Biochemist: A single phenylalanine, set on a helix between glutamates and hydrophobic side chains, marks this site on bacterial peptide deformylase. The target sequence is: MAILKIAQMGHPILRAVAAPVDPAEILEPGFQELLNDMVETLRDYDGAGLAAPQVREGIQVVAIEVRHNRRYPEAPTIPLTILINPQVTTLTDERVAGWEGCLSLPKLRGLVGRHRAVEVEALDRNGRPVRFCAEGFFATVVQHEVDHLRGILFVDRMDDLRTLAFLSEWERYWQTPAPTPCS

The starting nanobody, numbered sequentially rather than by an antibody scheme, is: QVQLVESGGGSVQAGGSLRLSCAASGSTSSIATMAWFRQAPGKGREGVAVISDDAYYADAVKGRFTISQDNAKNTLYLQMNSLKPEDTAMYYCAASELFFHRFFGLKPRYYKYWGQGTQVTVSS

Folding the sequences together gives this model.
């Protein structure tokens, strides 16, 4: 297993539309190796999510995981969730503002409004169909990661660019009690 | 549109070397990934090497083949060393507007543009 190089904002792959995965390819050893490497990369950076374009693969794959953090015991957790060819449908017009960061925009934070709840249809890492509803922080992470598959970064979703901040300034003046991990 | 034209194929004895070239023309600024594929008689088209930010190789050719490109001249190369009879195939240049460089870069379905091919024959 390997830690993959992260593409940073400015790399053209982050603005491309990712290709659908052929379900017949999912169980191939090379595909499973990529999934394992994405999970290890996500964990090494202690991020909430990672999309394949961020690791220079132009395909529709997302990994999400928020592990328990002893520094923030009240923060939500999300079990490891692999989504292949995800389709996201909004379930409510209600939006929730939250601070977001991204592994592809290192040391930056911004305030972003997201739909409070979404429905997700996808394939899991075994190529099996999954369908579920995500709410709150999980919905935010799903929307953030699926945007990567469409060439959209969180800065594109910000209502007010004056909230864009370097991490050290954000930590001093704007940090909430349960900071959102980078996606 | 992008046009790809391969050259440098031919016949060589086992252990020999060949260098393939692929000239790209047209709207080449949109190309993110280029690759070499090959097809032996009676077999499917298989990925050989892919280049985008980095190079990646099929296991069968690792250490023997080198993919490279000259972006100023829109030219893709494949240096083939230590050739074996099983390397005998029609070799195709391919290009995609998407970035791929690993397992997915060796899959022909992700490539929009294809050359006509150049034959490589390795005799024992």
């Amino acid at each position: 297993m390997a830690i993959l190089k992260i593409a940073q904002m400015g790399h053209p792959i982050l603005r491309a539309v990712a290709a659908p995965v052929d379900p017949a390819e999912i169980l191939e050893p090379g595909f499973q190796e990529l999934l394992n490497d994405m999970v290890e990369t996500l964990r090494d950076y202690d991020g909430a999510g990672l999309a394949a374009p961020q690791v220079r693969e132009g395909i529709q794959v997302v990994a999400i995981e928020v592990r328990h953090n002893r520094r923030y015991p009240e923060a939500p957790t999300i079990p490891l969730t692999i989504l292949i060819n995800p389709q996201v449908t909004t379930l409510t017009d209600e939006r929730v503002a939250g601070w977001e960061g991204c592994l592809s925009l290192p040391k930056l934070r911004g305030l972003v409004g997201r739909h409070r709840a979404v429905e997700v249809e996808a394939l899991d890492r075994n190529g099996r169909p999954v369908r579920f509803c995500a709410e709150g922080f999980f919905a935010t992470v799903v929307q953030h990661e699926v945007d990567h598959l469409r060439g959209i970064l969180f800065v594109d979703r910000m209502d007010d660019l004056r909230t864009l901040a370097f991490l050290s300034e954000w930590e001093r003046y704007w940090q909430t009690p349960a900071p959102t991990p980078c996606s | 549109q992008v046009q790809l034209v391969e050259s440098g194929g031919g016949s060589v004895q086992a252990g020999g070397s060949l260098r393939l070239s692929c000239a790209a023309s047209g709207s080449t600024s949109s190309i993110a990934t280029m690759a070499w594929f090959r097809q032996a008689p009676g077999k499917g088209r298989e990925g050989v090497a892919v280049i985008s930010d980095d190079a990646y190789y099929a296991d069968a050719v690792k250490g023997r083949f080198t993919i490279s490109q000259d972006n100023a001249k829109n030219t893709l190369y494949l240096q083939m060393n230590s050739l074996k009879p099983e390397d005998t195939a029609m070799y195709y240049c391919a290009a995609s507007e998407l970035f791929f460089h690993r397992f997915f870069g060796l899959k022909p379905r992700y490539y929009k543009y294809w050359g006509q091919g150049t034959q490589v024959t390795v005799s024992s």

Structural biologist: That phenylalanine is the target's F31, and the binder approaches the site mainly through CDR3. All the structures and binding effects here are computed, not measured. Each step is compared with the running best.

Biochemist: Is the binder's H101→S/R109→N, in CDR3, enhancing, neutral or detrimental?

Structural biologist: Enhancing, by prediction, so it becomes the running best. H101 lay against target R56 and hydrogen-bonded to its backbone; serine bonds to target E57 through both side chain and backbone. Position 109 trades target P20 and D22 for a hydrogen bond to E25. Although binder R102 loses its links to target E33 and E57, small polar groups seem to suit these glutamates. Neither mutation alone can be credited.

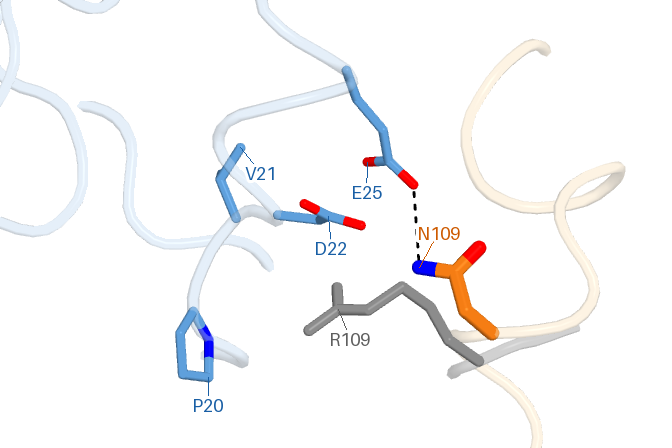
R109→N near target P20, D22 and E25, with the old side chain gray, the new one orange and target residues blue. Throughout, dashed lines are the polar contacts of just the one model drawn; only those that persist from model to model count as bonds in the text.

Biochemist: How does S101→R affect the favourability of binding?

Structural biologist: The prediction is essentially unaffected, so serine stays. Arginine keeps the backbone bond to target E57 and replaces the side-chain bond with contacts to V55 and R56, apparently an even trade.

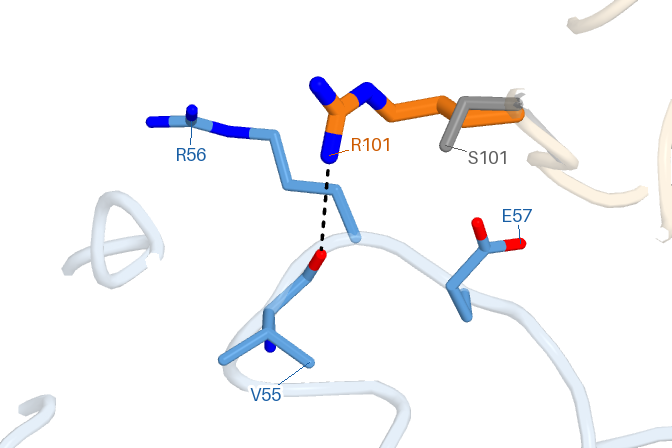
S101→R beside target V55, R56 and E57.

Biochemist: Does D54→Y, in CDR2, strengthen the hold?

Structural biologist: No, predicted binding gets weaker, and we keep aspartate. Neither side chain makes lasting contact with the target. Binder F103 loses touch with target E25 while hydrogen bonds appear elsewhere, so the contacts offer no clear explanation.

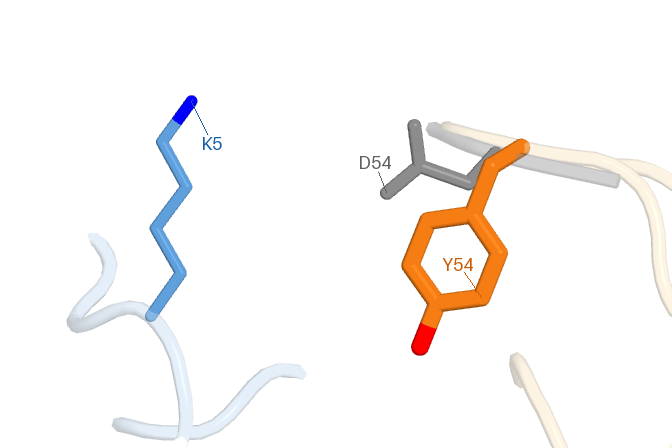
D54→Y with target K5.

Biochemist: How would you classify F103→H?

Structural biologist: Detrimental in the model, so it is dropped. The binder's phenylalanine spreads across target E25, E28, G30 and F31. Histidine reaches only G30, hydrogen-bonding to its backbone. Glycine leaves a helix surface open, and a broad nonpolar ring probably covers it better.

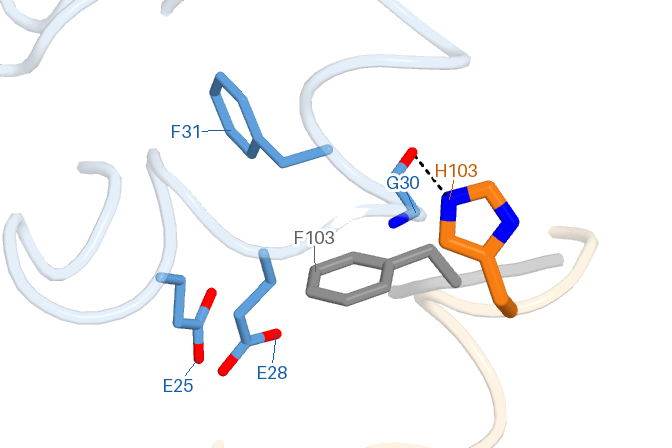
F103→H near target E25, E28, G30 and F31.

Biochemist: What happens to favourability with S96→A?

Structural biologist: It is predicted to go up, and alanine joins the running best. Neither residue engages the target, so contacts don't explain this. An effect on the base of CDR3 is conceivable.

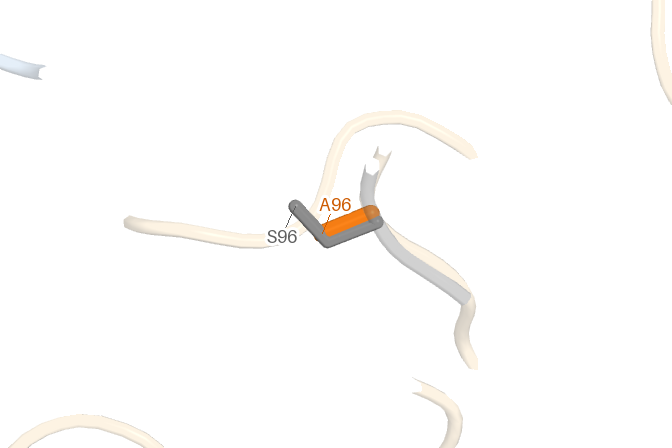
S96→A, with no target residue close enough to draw.

Biochemist: Does S101→P/F103→L tighten binding?

Structural biologist: No, the prediction is far worse, and both are discarded. The model cannot place the binder reliably, leaving no new contacts to read. Proline restricts the backbone and cannot donate hydrogen bonds where serine met target E57, while leucine removes the ring beside target F31. Either could be responsible.

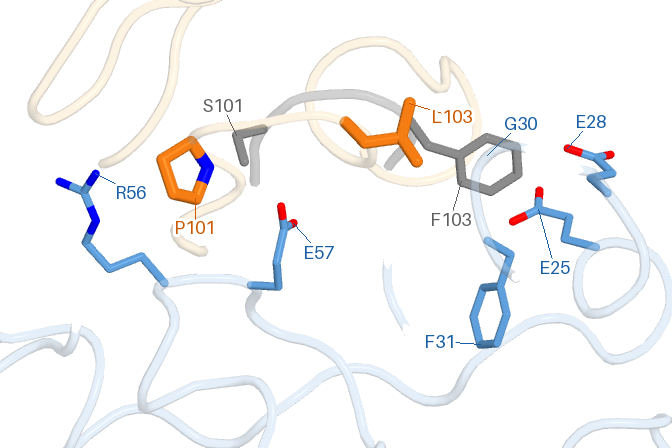
S101→P/F103→L with target E25, E28, G30, F31, R56 and E57.

Biochemist: Which class does S101→H fall into?

Structural biologist: Neutral, as predicted, and serine remains. Histidine loses the side-chain bond to target E57 but, like arginine, keeps the backbone one, which may matter more. Since this restores the starting residue, it hints that R109→N supplied the first step's gain.

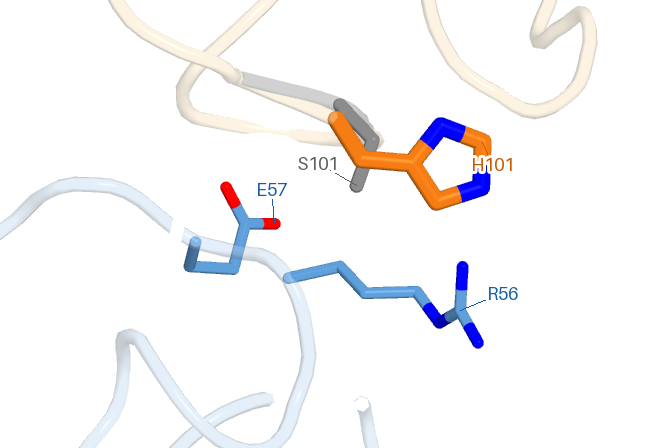
S101→H beside target R56 and E57.

Biochemist: How does favourability respond to F104→L?

Structural biologist: The computed value goes down sharply, so phenylalanine stays. Its ring touches target F31, L34, E57 and I59, while leucine retains only I59, and binder F103 slips off target E25. Being hydrophobic seems insufficient; spanning this patch probably takes the ring's size and shape.

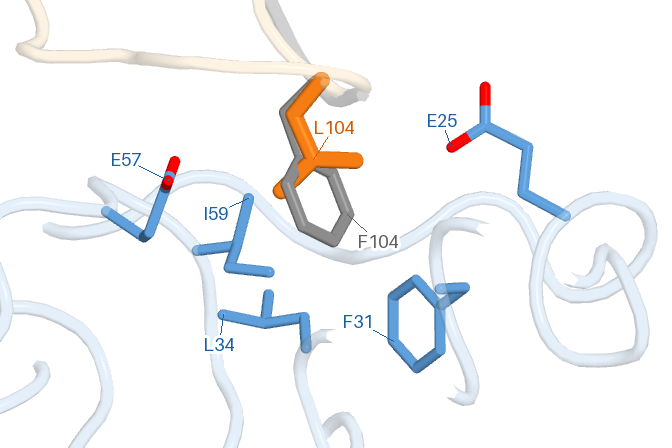
F104→L among target F31, L34, E57 and I59.

Biochemist: Does L98→D improve the grip?

Structural biologist: No, it is expected to weaken it, and is not kept. Leucine rests on target A19, whereas aspartate only grazes V17 and A19. Binder F100 and Y110 also lose contact with target G58 and A19, respectively. A charge may be poorly accommodated against this uncharged loop.

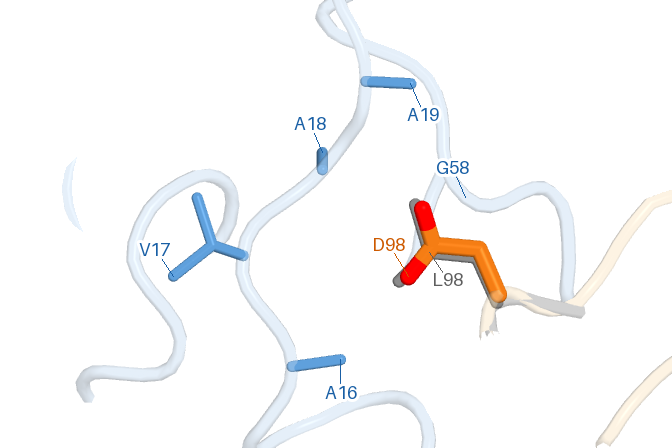
L98→D near target V17, A19 and G58.

Biochemist: And L98→N: enhancing, neutral or detrimental?

Structural biologist: Predicted to be enhancing, giving a new running best. Asparagine exchanges leucine's contact with target A19 for a hydrogen bond to the V17 backbone. It is about the size of aspartate, but neutral and able to donate to a carbonyl, which plausibly explains the difference.

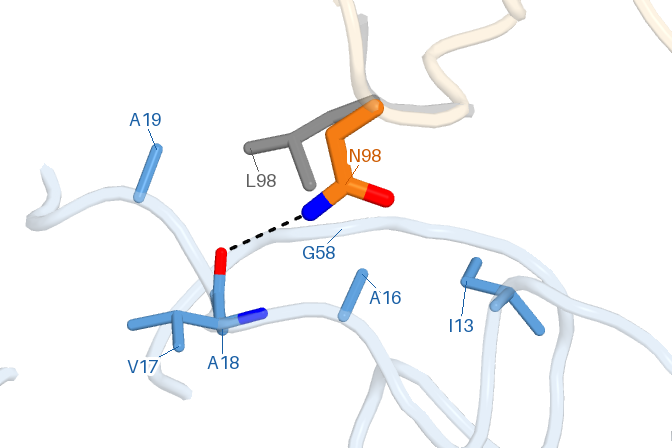
L98→N near target V17, A19 and G58.

Biochemist: Where does N98→T/S101→K take favourability?

Structural biologist: Down, in the prediction, so neither carries forward. Threonine touches target G58 but loses the V17 bond. Lysine lies along target R56, keeping only the backbone bond to E57, and binder R102 loses a salt bridge it has been making to E57. Position 101 tolerates arginine, so I suspect threonine, though it isn't isolated.

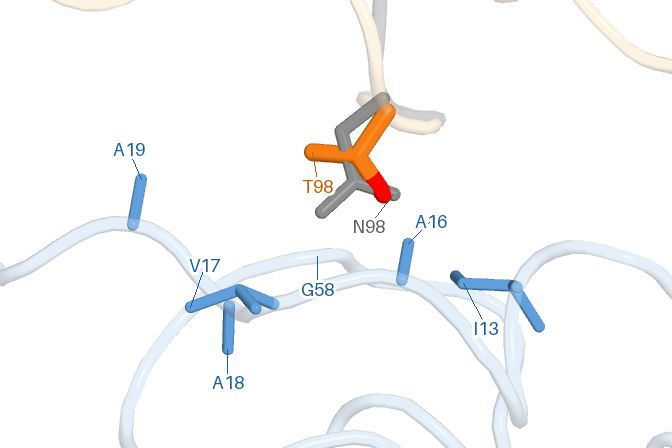
N98→T near target V17, A19 and G58.

Biochemist: Does F99→I/F103→V make the binder hold more firmly?

Structural biologist: No, modelled binding is much weaker, and both rings stay. F99 covers target H11, P12 and I13; isoleucine keeps just I13 and the backbone pairing with target G58. Valine merely brushes the helix that F103 covered. Both branched side chains look too small, but their shares of the loss are unknown.

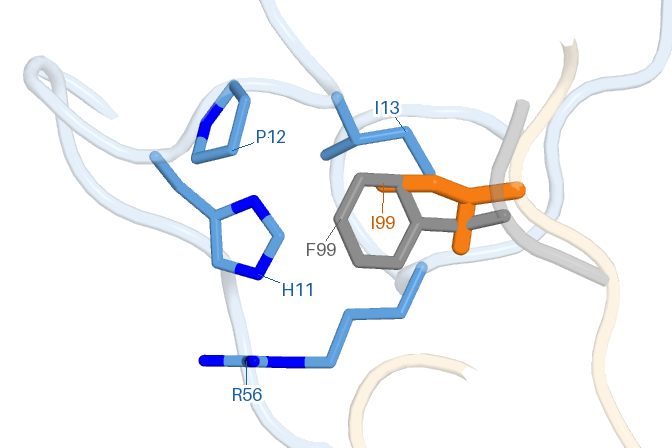
F99→I beside target H11, P12 and I13.

Biochemist: How do you class F100→N?

Structural biologist: Strongly detrimental by prediction, so it is set aside. The ring lies over target A19, G58 and I59, where asparagine finds no stable partner. Binder N98 also loses its V17 bond, and R102 and F104 lose target E57. F100 may both cover nonpolar surface and position its neighbours.

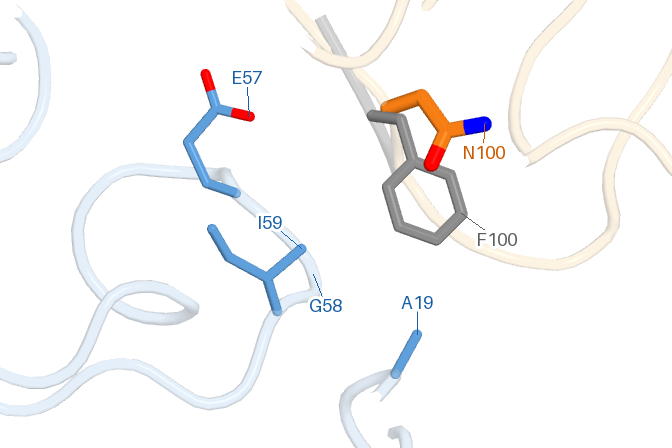
F100→N near target A19, G58 and I59.

Biochemist: What does Y110→R do to favourability?

Structural biologist: It is expected to fall, and tyrosine is retained. Tyrosine touches target A19, E25 and I59 while hydrogen-bonding to E25. Arginine forms a salt bridge with E25 and bonds to the target's P20 backbone, but loses the packing, and binder R102's bridge to E57 goes too. Charge pairing apparently cannot replace the ring.

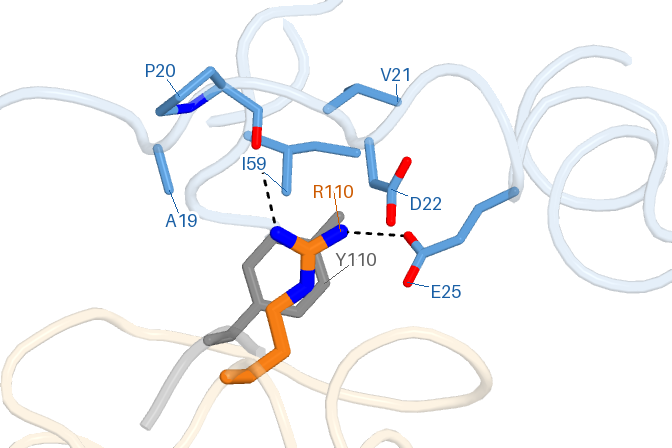
Y110→R near target A19, P20, E25 and I59.

Biochemist: Does F103→Y/F104→L strengthen the interaction?

Structural biologist: No, the model has it weakening, so the running best stands. Tyrosine keeps target G30 and F31 but loses E25 and E28. Leucine misses F31 again, though it now reaches L34 and E57 alongside I59. The drop is milder than with F104→L alone, but the background differs, so tyrosine cannot be credited.

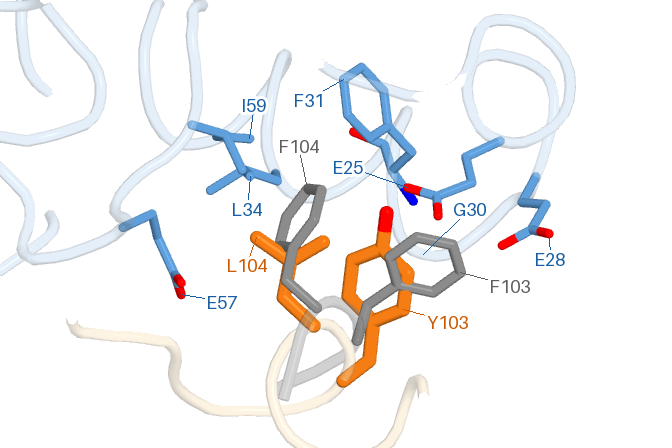
F103→Y/F104→L with target G30, F31, L34 and I59.

Biochemist: What is the verdict on D53→S, in CDR2?

Structural biologist: A detrimental prediction, so aspartate stays. It hydrogen-bonds to target H11 and forms a salt bridge with R56, while serine hardly reaches either. This basic spot appears to want a carboxylate.

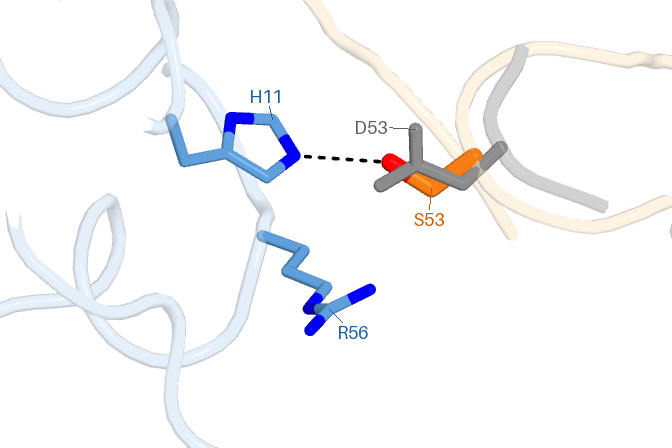
D53→S beside target H11 and R56.

Biochemist: How is favourability affected by F100→M/S101→Q?

Structural biologist: It is computed to decline, and neither is adopted. Methionine leaves target A19, G58 and I59 and only skims E57, and binder N98 again loses its V17 bond. Glutamine keeps the backbone bond to target E57 and swaps the side-chain one for R56's backbone. The missing ring is the likelier cause, though the pair cannot prove it.

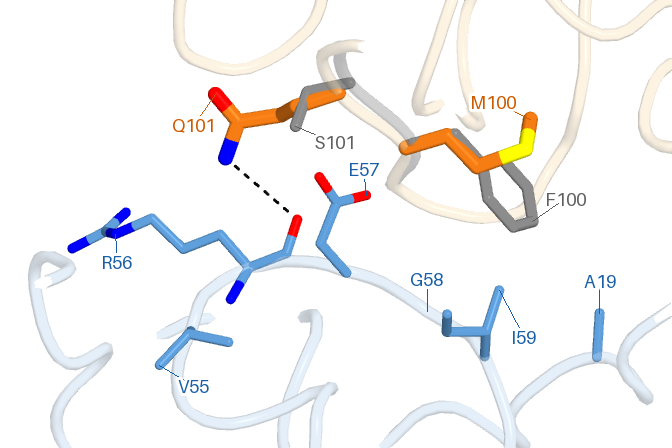
F100→M/S101→Q near target A19, R56, E57, G58 and I59.

Biochemist: Does F103→L/Y110→I give a stronger hold?

Structural biologist: No, it is predicted to be far worse and is rejected. No trustworthy binding arrangement emerges. The mutations remove the rings covering the target's G30–F31 and A19–I59 surfaces, both of which also touched E25, but the blame cannot be divided.

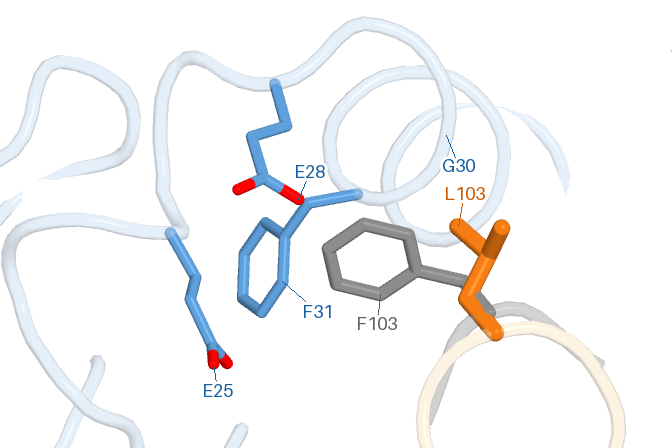
F103→L near target E25, E28, G30 and F31.

Biochemist: Which design comes out best overall?

Structural biologist: The one carrying S96→A/L98→N/H101→S/R109→N, predicted to be far better than the start, with a confidently modelled interface. Its sequence is: QVQLVESGGGSVQAGGSLRLSCAASGSTSSIATMAWFRQAPGKGREGVAVISDDAYYADAVKGRFTISQDNAKNTLYLQMNSLKPEDTAMYYCAAAENFFSRFFGLKPNYYKYWGQGTQVTVSS

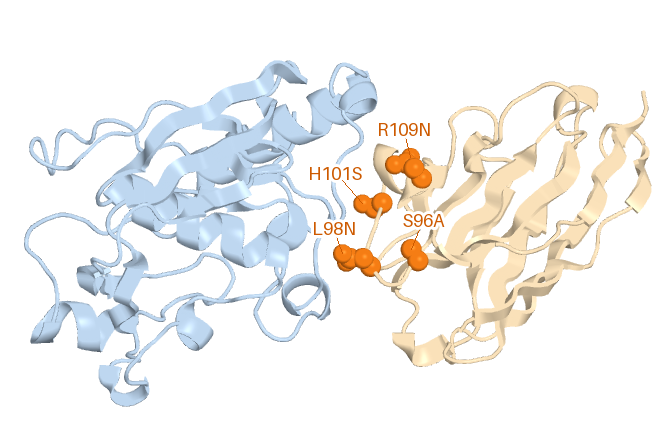
The final complex, with the target pale blue, the binder pale orange and side chains that differ from the start as orange spheres.

Biochemist: So what does this target want from a binder?

Structural biologist: The predictions favor aromatic CDR3 residues: F100 over target A19, G58 and I59, F103 across G30 and F31, F104 against F31, L34 and I59, and Y110 linking A19 and I59 to E25. F99 covers target H11 through I13, though it is changed only in a pair.

Around these, they favor polar groups with definite partners: binder D53 for target H11 and R56, N98 for the V17 backbone, and probably N109 for E25. Binder R102 and K107 pair with target E57 and E28 but go untested. Position 101 accepts serine, histidine or arginine, each keeping the backbone bond to E57, and alanine is preferred to serine at 96.

They argue against shrinking the rings or exchanging them for polar side chains, even ones that gain a hydrogen bond or salt bridge. Aspartate at 98, serine at 53, tyrosine at 54 and possibly proline at 101 are also best avoided.